# Antibody Fv substitutions against a MerR family regulator

The target was a MerR family transcriptional regulator from Phaeodactylibacter sp.

Target sequence: MSIRYITIEAFSEFHEVDAHLIEEFIQFGLLEPVEQGDQPCIREEDIEPLETLLRLHSDLDINLAGLEAIMHLRRRMLGLQTRIQELERQLRWYEKRFATHRTIPEWDHEKYR

Starting Fv, each chain numbered sequentially: VH: QVQLQQSGPELVRPGASVKMSCKASGYNFNNFSIHWVKQRPGQALEWIGMISGFSLTPTLNQKFRGKATLNVDKSSNTAYMQLSSLTSEDSAVYYCARSNSGLSYWGQGTTLTVSS VL: DIQMTQSPASLSASVGETVTITCRASENISYRFTWYQQKQGKSPQLLVYNRNKLAEGVPSRFSGSGSGTQFSLKINSLQPEDFGGYFCQHSDPTSWTFGGGTKLEVK

Predicted structure:
């Protein structure tokens, strides 16, 4: 069963981090919270990225500026991966089109010069 | 287990400065803030400020700007507070505490006596 | 600055009684409202956080309530170990403010 949102309080308790650390991530632009009632919450899709930020901070002592740079680069990398996948799909379409075009029956006129 | 061990009692003269410490153990120092709280005999608790192991930037109660200076030494997991220009009004017990969802863990307190 | 007015300043009660301590904020405050207990000669201890959540090991006879500007701590069926000091606190990312305190004494 997936949880759509988790409060910052519950997340911070589970991961044994100060809620103030999560609030600083928010202030620095690393995370965009949602409000539910009068409590700020973390969207389900943001949980794994946030857990990654915490591991980088806790295990490697990377500061907030470094985390921001990492997240920026990660977003750029994911965007490039998406673009590569789209270009590869387009290339496969053209490759099939060329193969189909080359099997045109021999009585057909060559329309391309 | 989480422990906050504070430095021993201090007896100082008016006008001097004092530096007290709060050594943390049993948790990841970089993941939490250390808060400082003043309590004069028989009086209420008064928040002085906080400093985090993750940002190293202090936040001070306006009343204590110019009076208190907060620092951390991450290599020894120790927070420090320096009080300057001491007067009798600074005689109090000073606590350090670790935040999260309120102040969950407290040191034993450091008693400061400012006496002429 | 948000000011916290805690009342009463002192309270006498007998074991078995139910008491209520209140804090009033000078303006609306967030869910980050906390109660501490402090026994004489000891460090404060977290009692209730986020208005109504009991800290670990705190008996269910304690309960917190309130929102906006008015907050209360209720202690049902006082026990001998409940006498001492009680403090409220609100916090936001840059400011933590304690109330003036309540001394709960045995009658």
């Amino acid at each position: 069963m997936s949880i759509r949102y988790i409060t910052i309080e519950a997340f911070s308790e589970f991961h044994e981090v100060d809620a103030h650390l999560i609030e600083e991530f928010i202030q620095f632009g690393l995370l965009e919270p949602v409000e539910q009632g009068d409590q700020p919450c973390i969207r389900e899709e943001d949980i794994e990225p946030l857990e990654t930020l915490l591991r980088l901070h806790s295990d490697l002592d990377i500061n907030l500026a470094g985390l921001e740079a990492i997240m920026h680069l990660r977003r750029r990398m994911l965007g490039l991966q998406t673009r590569i996948q789209e270009l590869e799909r387009q290339l496969r379409w053209y490759e099939k089109r060329f193969a189909t075009h080359r099997t045109i029956p021999e009585w057909d006129h060559e329309k391309y010069r | 287990q989480v422990q906050l061990q504070q430095s021993g009692p201090e007896l100082v003269r008016p006008g001097a400065s004092v530096k007290m410490s709060c050594k943390a153990s049993g948790y990841n120092f970089n993941n939490f803030s250390i808060h400082w709280v003043k309590q004069r005999p028989g009086q209420a608790l008064e928040w002085i400020g906080m400093i985090s192991g993750f940002s190293l930037t202090p936040t001070l109660n306006q009343k204590f700007r110019g009076k208190a200076t907060l620092n951390v030494d991450k290599s020894s997991n120790t927070a420090y507070m320096q009080l300057s220009s001491l007067t009798s009004e600074d005689s109090a017990v000073y606590y350090c505490a670790r935040s999260n969802s309120g102040l969950s863990y407290w040191g034993q307190g450091t008693t400061l006596t400012v006496s002429s | 600055d948000i000011q916290m007015t805690q009342s009463p300043a002192s309270l006498s009660a007998s074991v078995g009684e139910t008491v209520t301590i209140t804090c009033r904020a000078s303006e609306n405050i967030s869910y980050r409202f906390t109660w501490y207990q402090q026994k004489q000669g000891k460090s404060p201890q977290l009692l209730v956080y986020n208005r109504n959540k009991l800290a670990e090991g705190v008996p269910s006879r304690f309960s917190g309530s309130g929102s906006g500007t008015q907050f209360s701590l209720k202690i049902n069926s006082l026990q001998p170990e409940d006498f001492g000091g009680y403090f409220c606190q609100h916090s936001d990312p840059t400011s933590w403010t304690f109330g003036g305190g309540t001394k709960l004494e045995v009658k």

All structures and substitution effects below came from computational prediction, and none was measured.

## The light-chain loops and CDR-H1

My reading of the prediction was that light-chain Arg32 to Thr plus Tyr49 to His weakened binding relative to the starting design, the first template. Arg32 had formed a salt bridge with target Glu23, whereas Thr only rested against target Glu9. Position 49 grazed the target either way. The lost charge pair was a plausible cause, though the substitutions were not separated.

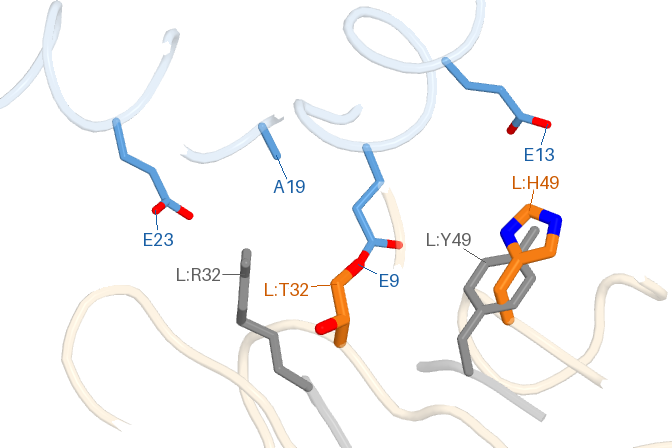
Light-chain Arg32 to Thr and Tyr49 to His, with old side chains gray, new ones orange, and target Glu9, Glu13, Ala19 and Glu23 blue. These views use one predicted model apiece and draw its polar contacts as dashes; some don't hold up in repeat predictions, and the text doesn't count them.

Next to the template, the light-chain Lys53 to Arg variant was predicted to bind about equally well. Lys53's salt bridge with target Glu9 disappeared, while heavy-chain Ser101 gained a hydrogen bond to target Glu13. The bridge seemed dispensable or compensated, and Lys stayed.

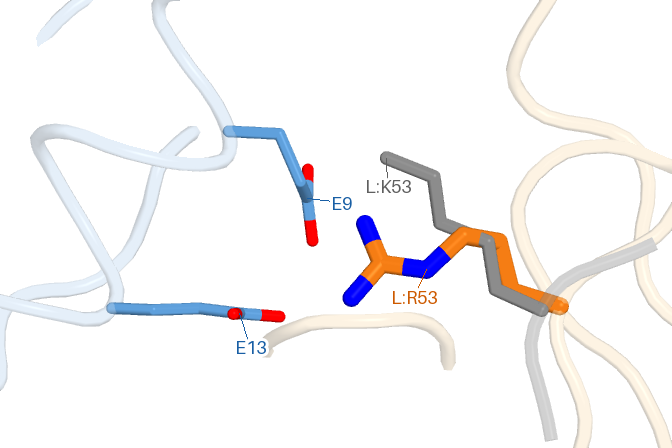
Light-chain Lys53 to Arg near target Glu9 and Glu13.

The modeled complex suggested that heavy-chain Asn28 to Arg with light-chain Pro93 to Lys tightened binding, and this became the template. Asn28 had only brushed target Ser58, but the longer, positive Arg formed a salt bridge with target Asp59. Position 93 remained peripheral, near target His20 and Glu23. The new bridge was the likelier explanation, although neither substitution was tested alone.

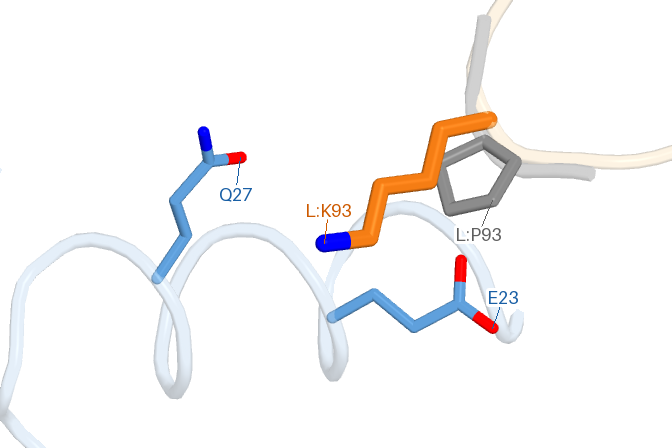
Light-chain Pro93 to Lys near target Glu23 and Gln27.

With light-chain Arg32 to His included, the Fv was expected to underperform the template. Arg32 by now bridged target Glu9 and Glu23, and His kept no stable contact. Shorter and mostly uncharged, it probably could not serve these carboxylates.

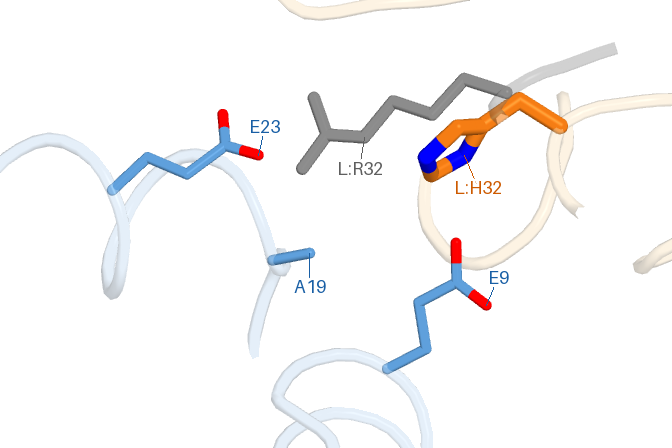
Light-chain Arg32 to His near target Glu9, Ala19 and Glu23.

## The heavy-chain loops

The heavy-chain Phe54 to Gln variant was predicted to bind far worse. In CDR-H2, Phe had packed against target Leu21, Glu24 and His57. Gln retained only His57, and heavy-chain Asn30 and Asn31 lost their hydrogen bonds to that residue. A polar amide apparently made a poor replacement for a hydrophobic anchor.

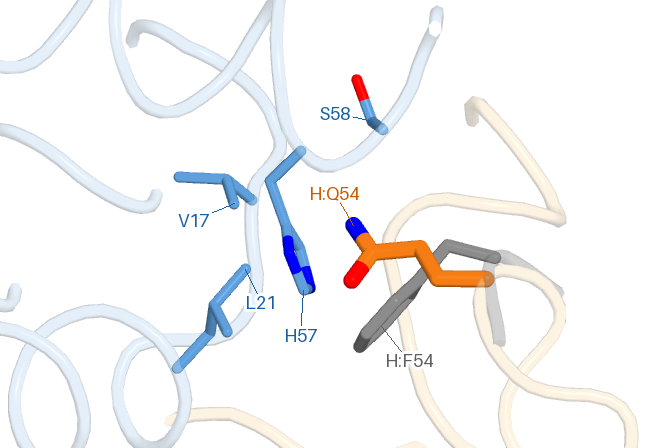
Heavy-chain Phe54 to Gln near target Val17, Leu21, His57 and Ser58, with the template overlaid on the variant's pose.

In the heavy-chain Asn100 to Asp variant, computed recognition was poorer than in the template. This CDR-H3 Asn had skimmed target Ser12, Glu13 and Val17, while Asp skimmed target Asp18. Such light contacts explained little, but adding negative charge beside an acidic surface may have been costly.

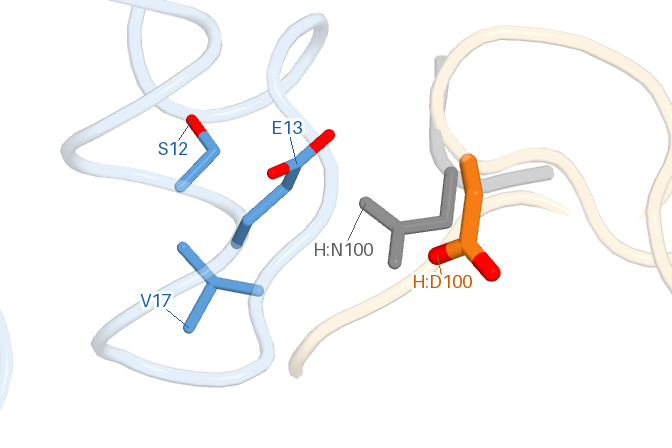
Heavy-chain Asn100 to Asp near target Ser12, Glu13 and Val17.

I took the model to mean that heavy-chain Ser33 to Leu plus Asn100 to Glu greatly weakened binding. Leu kept the backbone hydrogen bond to target Asp18 but lost the one from Ser's hydroxyl. It packed against target Asp18 and His20, while heavy-chain Met50 lost contact with His20. Glu100 made a backbone hydrogen bond with that histidine. The missing hydroxyl, extra bulk and negative charge could all have contributed.

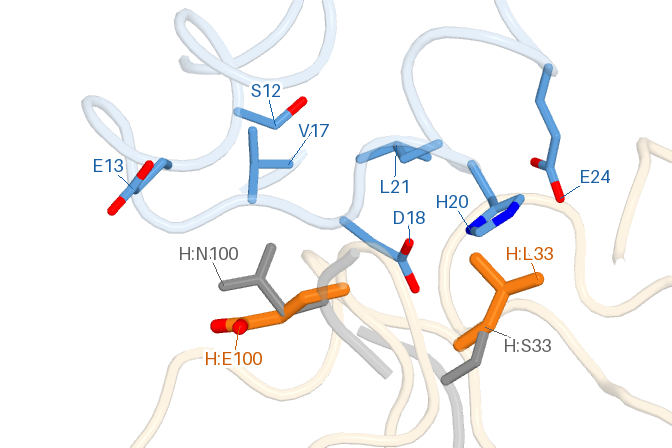
Heavy-chain Ser33 to Leu and Asn100 to Glu near target Glu13, Asp18 and His20.

Compared with the template, heavy-chain Phe32 to Lys gave far worse predicted binding. The CDR-H1 ring had lain against target Glu16, Val17 and Asp18. With Lys, no reliable pose emerged, so its contacts were unknown. Despite the nearby acids, this site seemed to need packing more than positive charge.

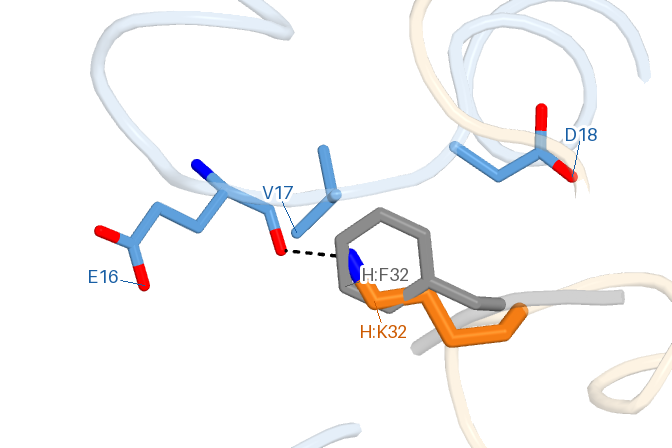
Heavy-chain Phe32 to Lys near target Glu16, Val17 and Asp18.

## Around target Glu9, Asp18 and Glu24

Modeling suggested that light-chain Tyr31 to Gly loosened binding. This CDR-L1 Tyr had hydrogen-bonded to target Glu9 and packed against Glu9, Gln39 and Pro40. Gly held none of these, presumably because they required a large side chain.

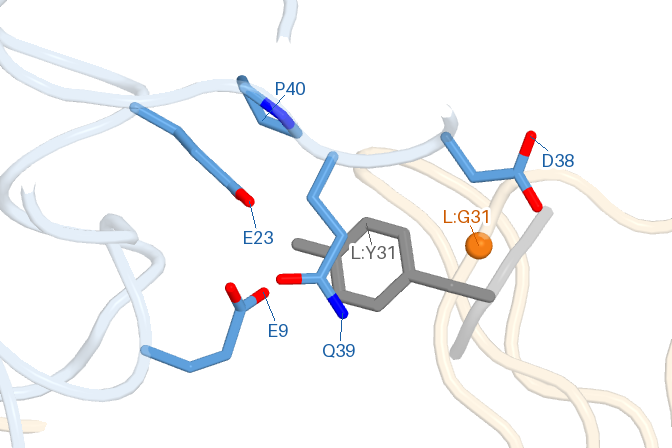
Light-chain Tyr31 to Gly near target Glu9, Gln39 and Pro40.

Carrying heavy-chain Ser33 to His, the Fv was expected to fall short of the template. His kept the hydrogen bonds to target Asp18, added one to Glu24 and packed against His20. However, heavy-chain Asn30 and Asn31 lost contacts with target His57. The larger residue may have disturbed the loop's seating, outweighing its local gains.

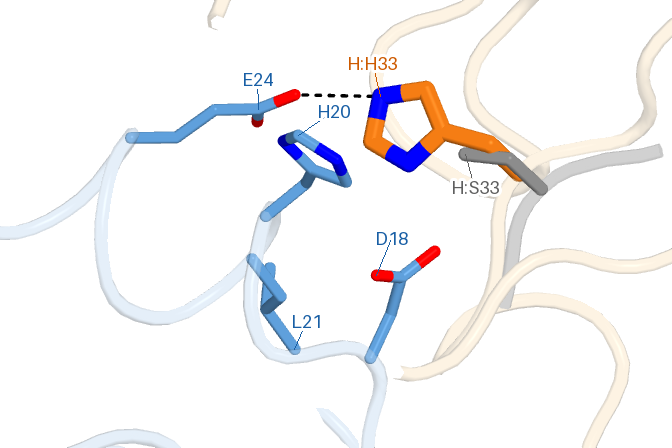
Heavy-chain Ser33 to His near target Asp18, His20 and Glu24.

The heavy-chain Ser55 to Asn variant bound about as well in the prediction. Both small polar residues only grazed target Glu24, which probably explained the tolerance, even though neighboring heavy-chain Phe54 traded target His57 for His20. Ser stayed.

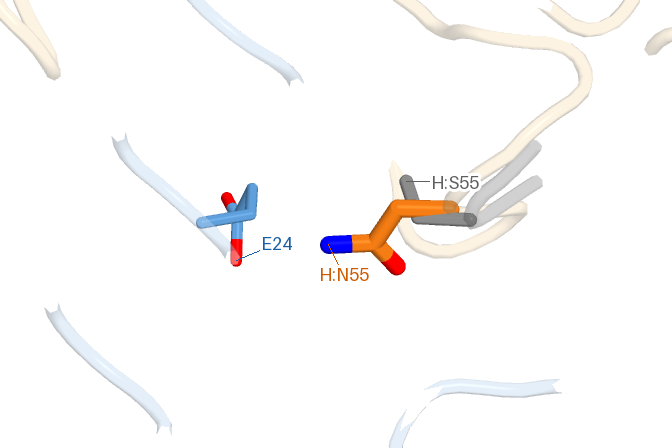
Heavy-chain Ser55 to Asn near target Glu24.

With heavy-chain Ser99 to Pro, predicted recognition roughly equaled the template's. Pro gave up Ser's hydrogen bond to target Asp18, while heavy-chain Asn30 gained one to target Asp61. Perhaps the remaining heavy-chain contacts held Asp18 adequately. The template kept Ser.

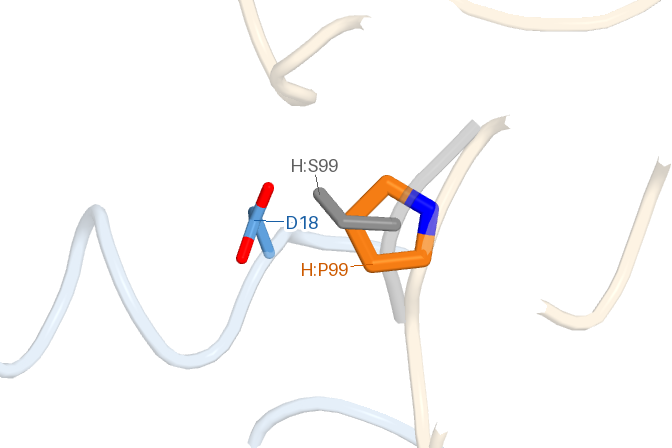
Heavy-chain Ser99 to Pro near target Asp18.

## CDR-H1, CDR-H2 and the light-chain edge

My reading of the model was that heavy-chain Asn31 to Asp plus light-chain Arg51 to Tyr weakened binding. Asp preserved Asn's contacts with target Val17, Asp18, His57 and Ser58. Tyr lost Arg's salt bridge with target Asp38 and found no replacement. Either that loss or Asp's added charge could have been responsible, since both made the Fv more negative against an acidic target.

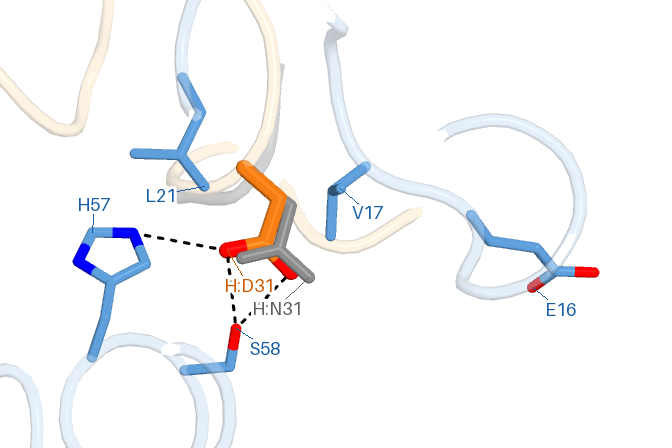
Heavy-chain Asn31 to Asp near target Val17, His57 and Ser58.

Against the template, the heavy-chain Phe54 to Lys variant was computed to bind far worse. Lys left Phe's site at target Leu21, Glu24 and His57 and leaned on Ser58. The pose shifted, breaking the bridge from heavy-chain Arg28 to target Asp59. As with Gln, a polar group seemed unwelcome in this partly hydrophobic site.

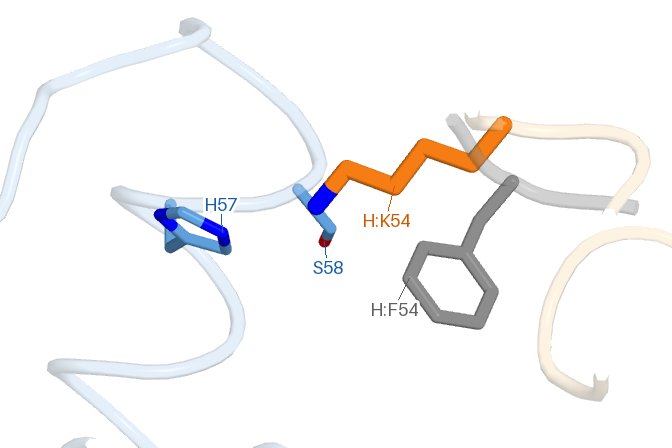
Heavy-chain Phe54 to Lys near target His57 and Ser58, with the template overlaid on the variant's pose.

The modeling indicated that heavy-chain Phe54 to His with light-chain Arg32 to Gly loosened binding greatly. No trustworthy pose was found. The pair replaced the hydrophobic ring beside target Leu21 with a polar one and removed the bridges to target Glu9 and Glu23, so neither substitution could be blamed alone.

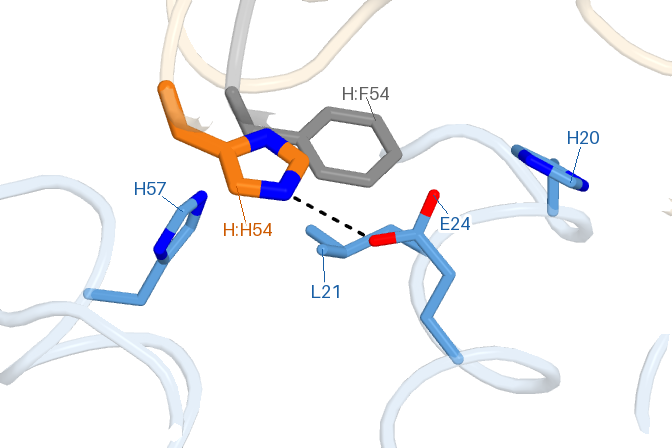
Heavy-chain Phe54 to His near target His20, Leu21, Glu24 and His57.

With light-chain Tyr31 to Lys in place, the Fv was expected to trail the template. Lys merely brushed target Gln39, losing Tyr's packing and hydrogen bond to Glu9. Light-chain Arg51 also lost its bridge to target Asp38. Together with Gly, this suggested that the ring and hydroxyl mattered more than length or charge.

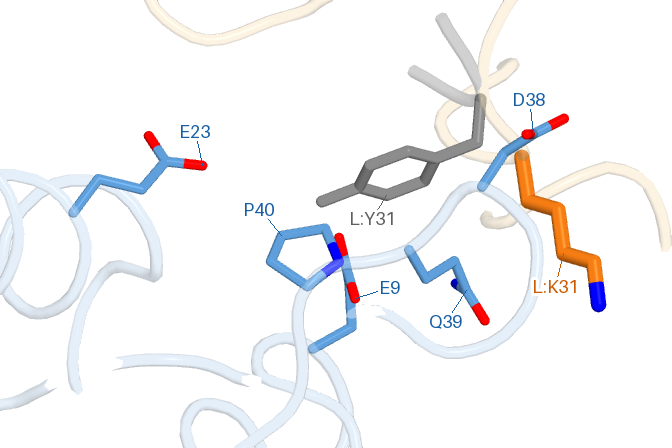
Light-chain Tyr31 to Lys near target Glu9, Asp38 and Gln39.

The heavy-chain Phe54 to Leu variant was predicted to bind better and became the template. Leu kept target Leu21 and His57 and exchanged Glu24 for the nonpolar Phe25 and Leu64. The site apparently wanted hydrophobicity without requiring aromaticity, and the branched side chain may have fitted between the helices more snugly.

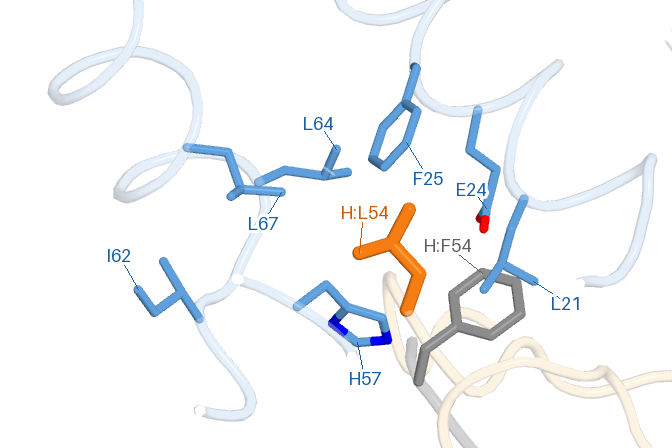
Heavy-chain Phe54 to Leu near target Leu21, Phe25, His57 and Leu64.

## The whole interface

The best design carried heavy-chain Asn28 to Arg and Phe54 to Leu, plus light-chain Pro93 to Lys. Its predicted binding was far better than the starting design's, with moderate confidence in the interface.

Final Fv: VH: QVQLQQSGPELVRPGASVKMSCKASGYRFNNFSIHWVKQRPGQALEWIGMISGLSLTPTLNQKFRGKATLNVDKSSNTAYMQLSSLTSEDSAVYYCARSNSGLSYWGQGTTLTVSS VL: DIQMTQSPASLSASVGETVTITCRASENISYRFTWYQQKQGKSPQLLVYNRNKLAEGVPSRFSGSGSGTQFSLKINSLQPEDFGGYFCQHSDKTSWTFGGGTKLEVK

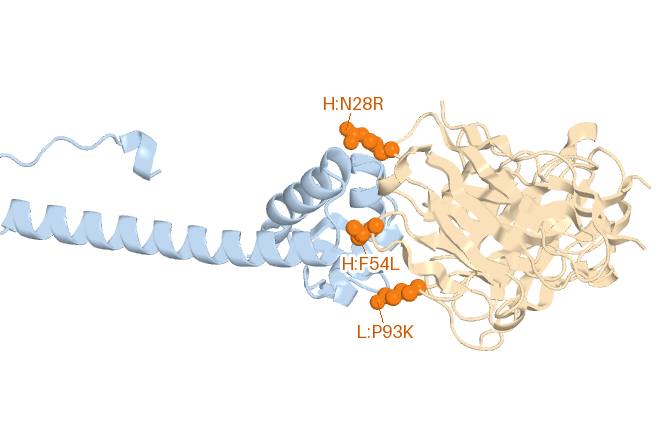
The final complex, with the target pale blue, the Fv pale orange and substituted side chains as orange spheres.

The predictions favored a hydrophobic anchor at heavy-chain 54, best supplied by Leu against target Leu21, Phe25, His57 and Leu64. Along the target's Glu16 to Asp18 loop, they favored heavy-chain Phe32 for packing, a small Ser33 for hydrogen bonding and a neutral Asn100. Light-chain Tyr31 supplied both packing and a hydrogen bond at target Glu9.

The target's acids appeared to suit long, positive side chains: light-chain Arg32 for Glu9 and Glu23 and, on evidence from paired substitutions only, heavy-chain Arg28 for Asp59 and light-chain Arg51 for Asp38. Light-chain 53 and heavy-chain 55 and 99 tolerated the substitutions tried.

The predictions argued against polar residues at heavy-chain 54, bulk at heavy-chain 33, negative charge at heavy-chain 100, and replacing a well-packed ring with Lys just because acids lay nearby.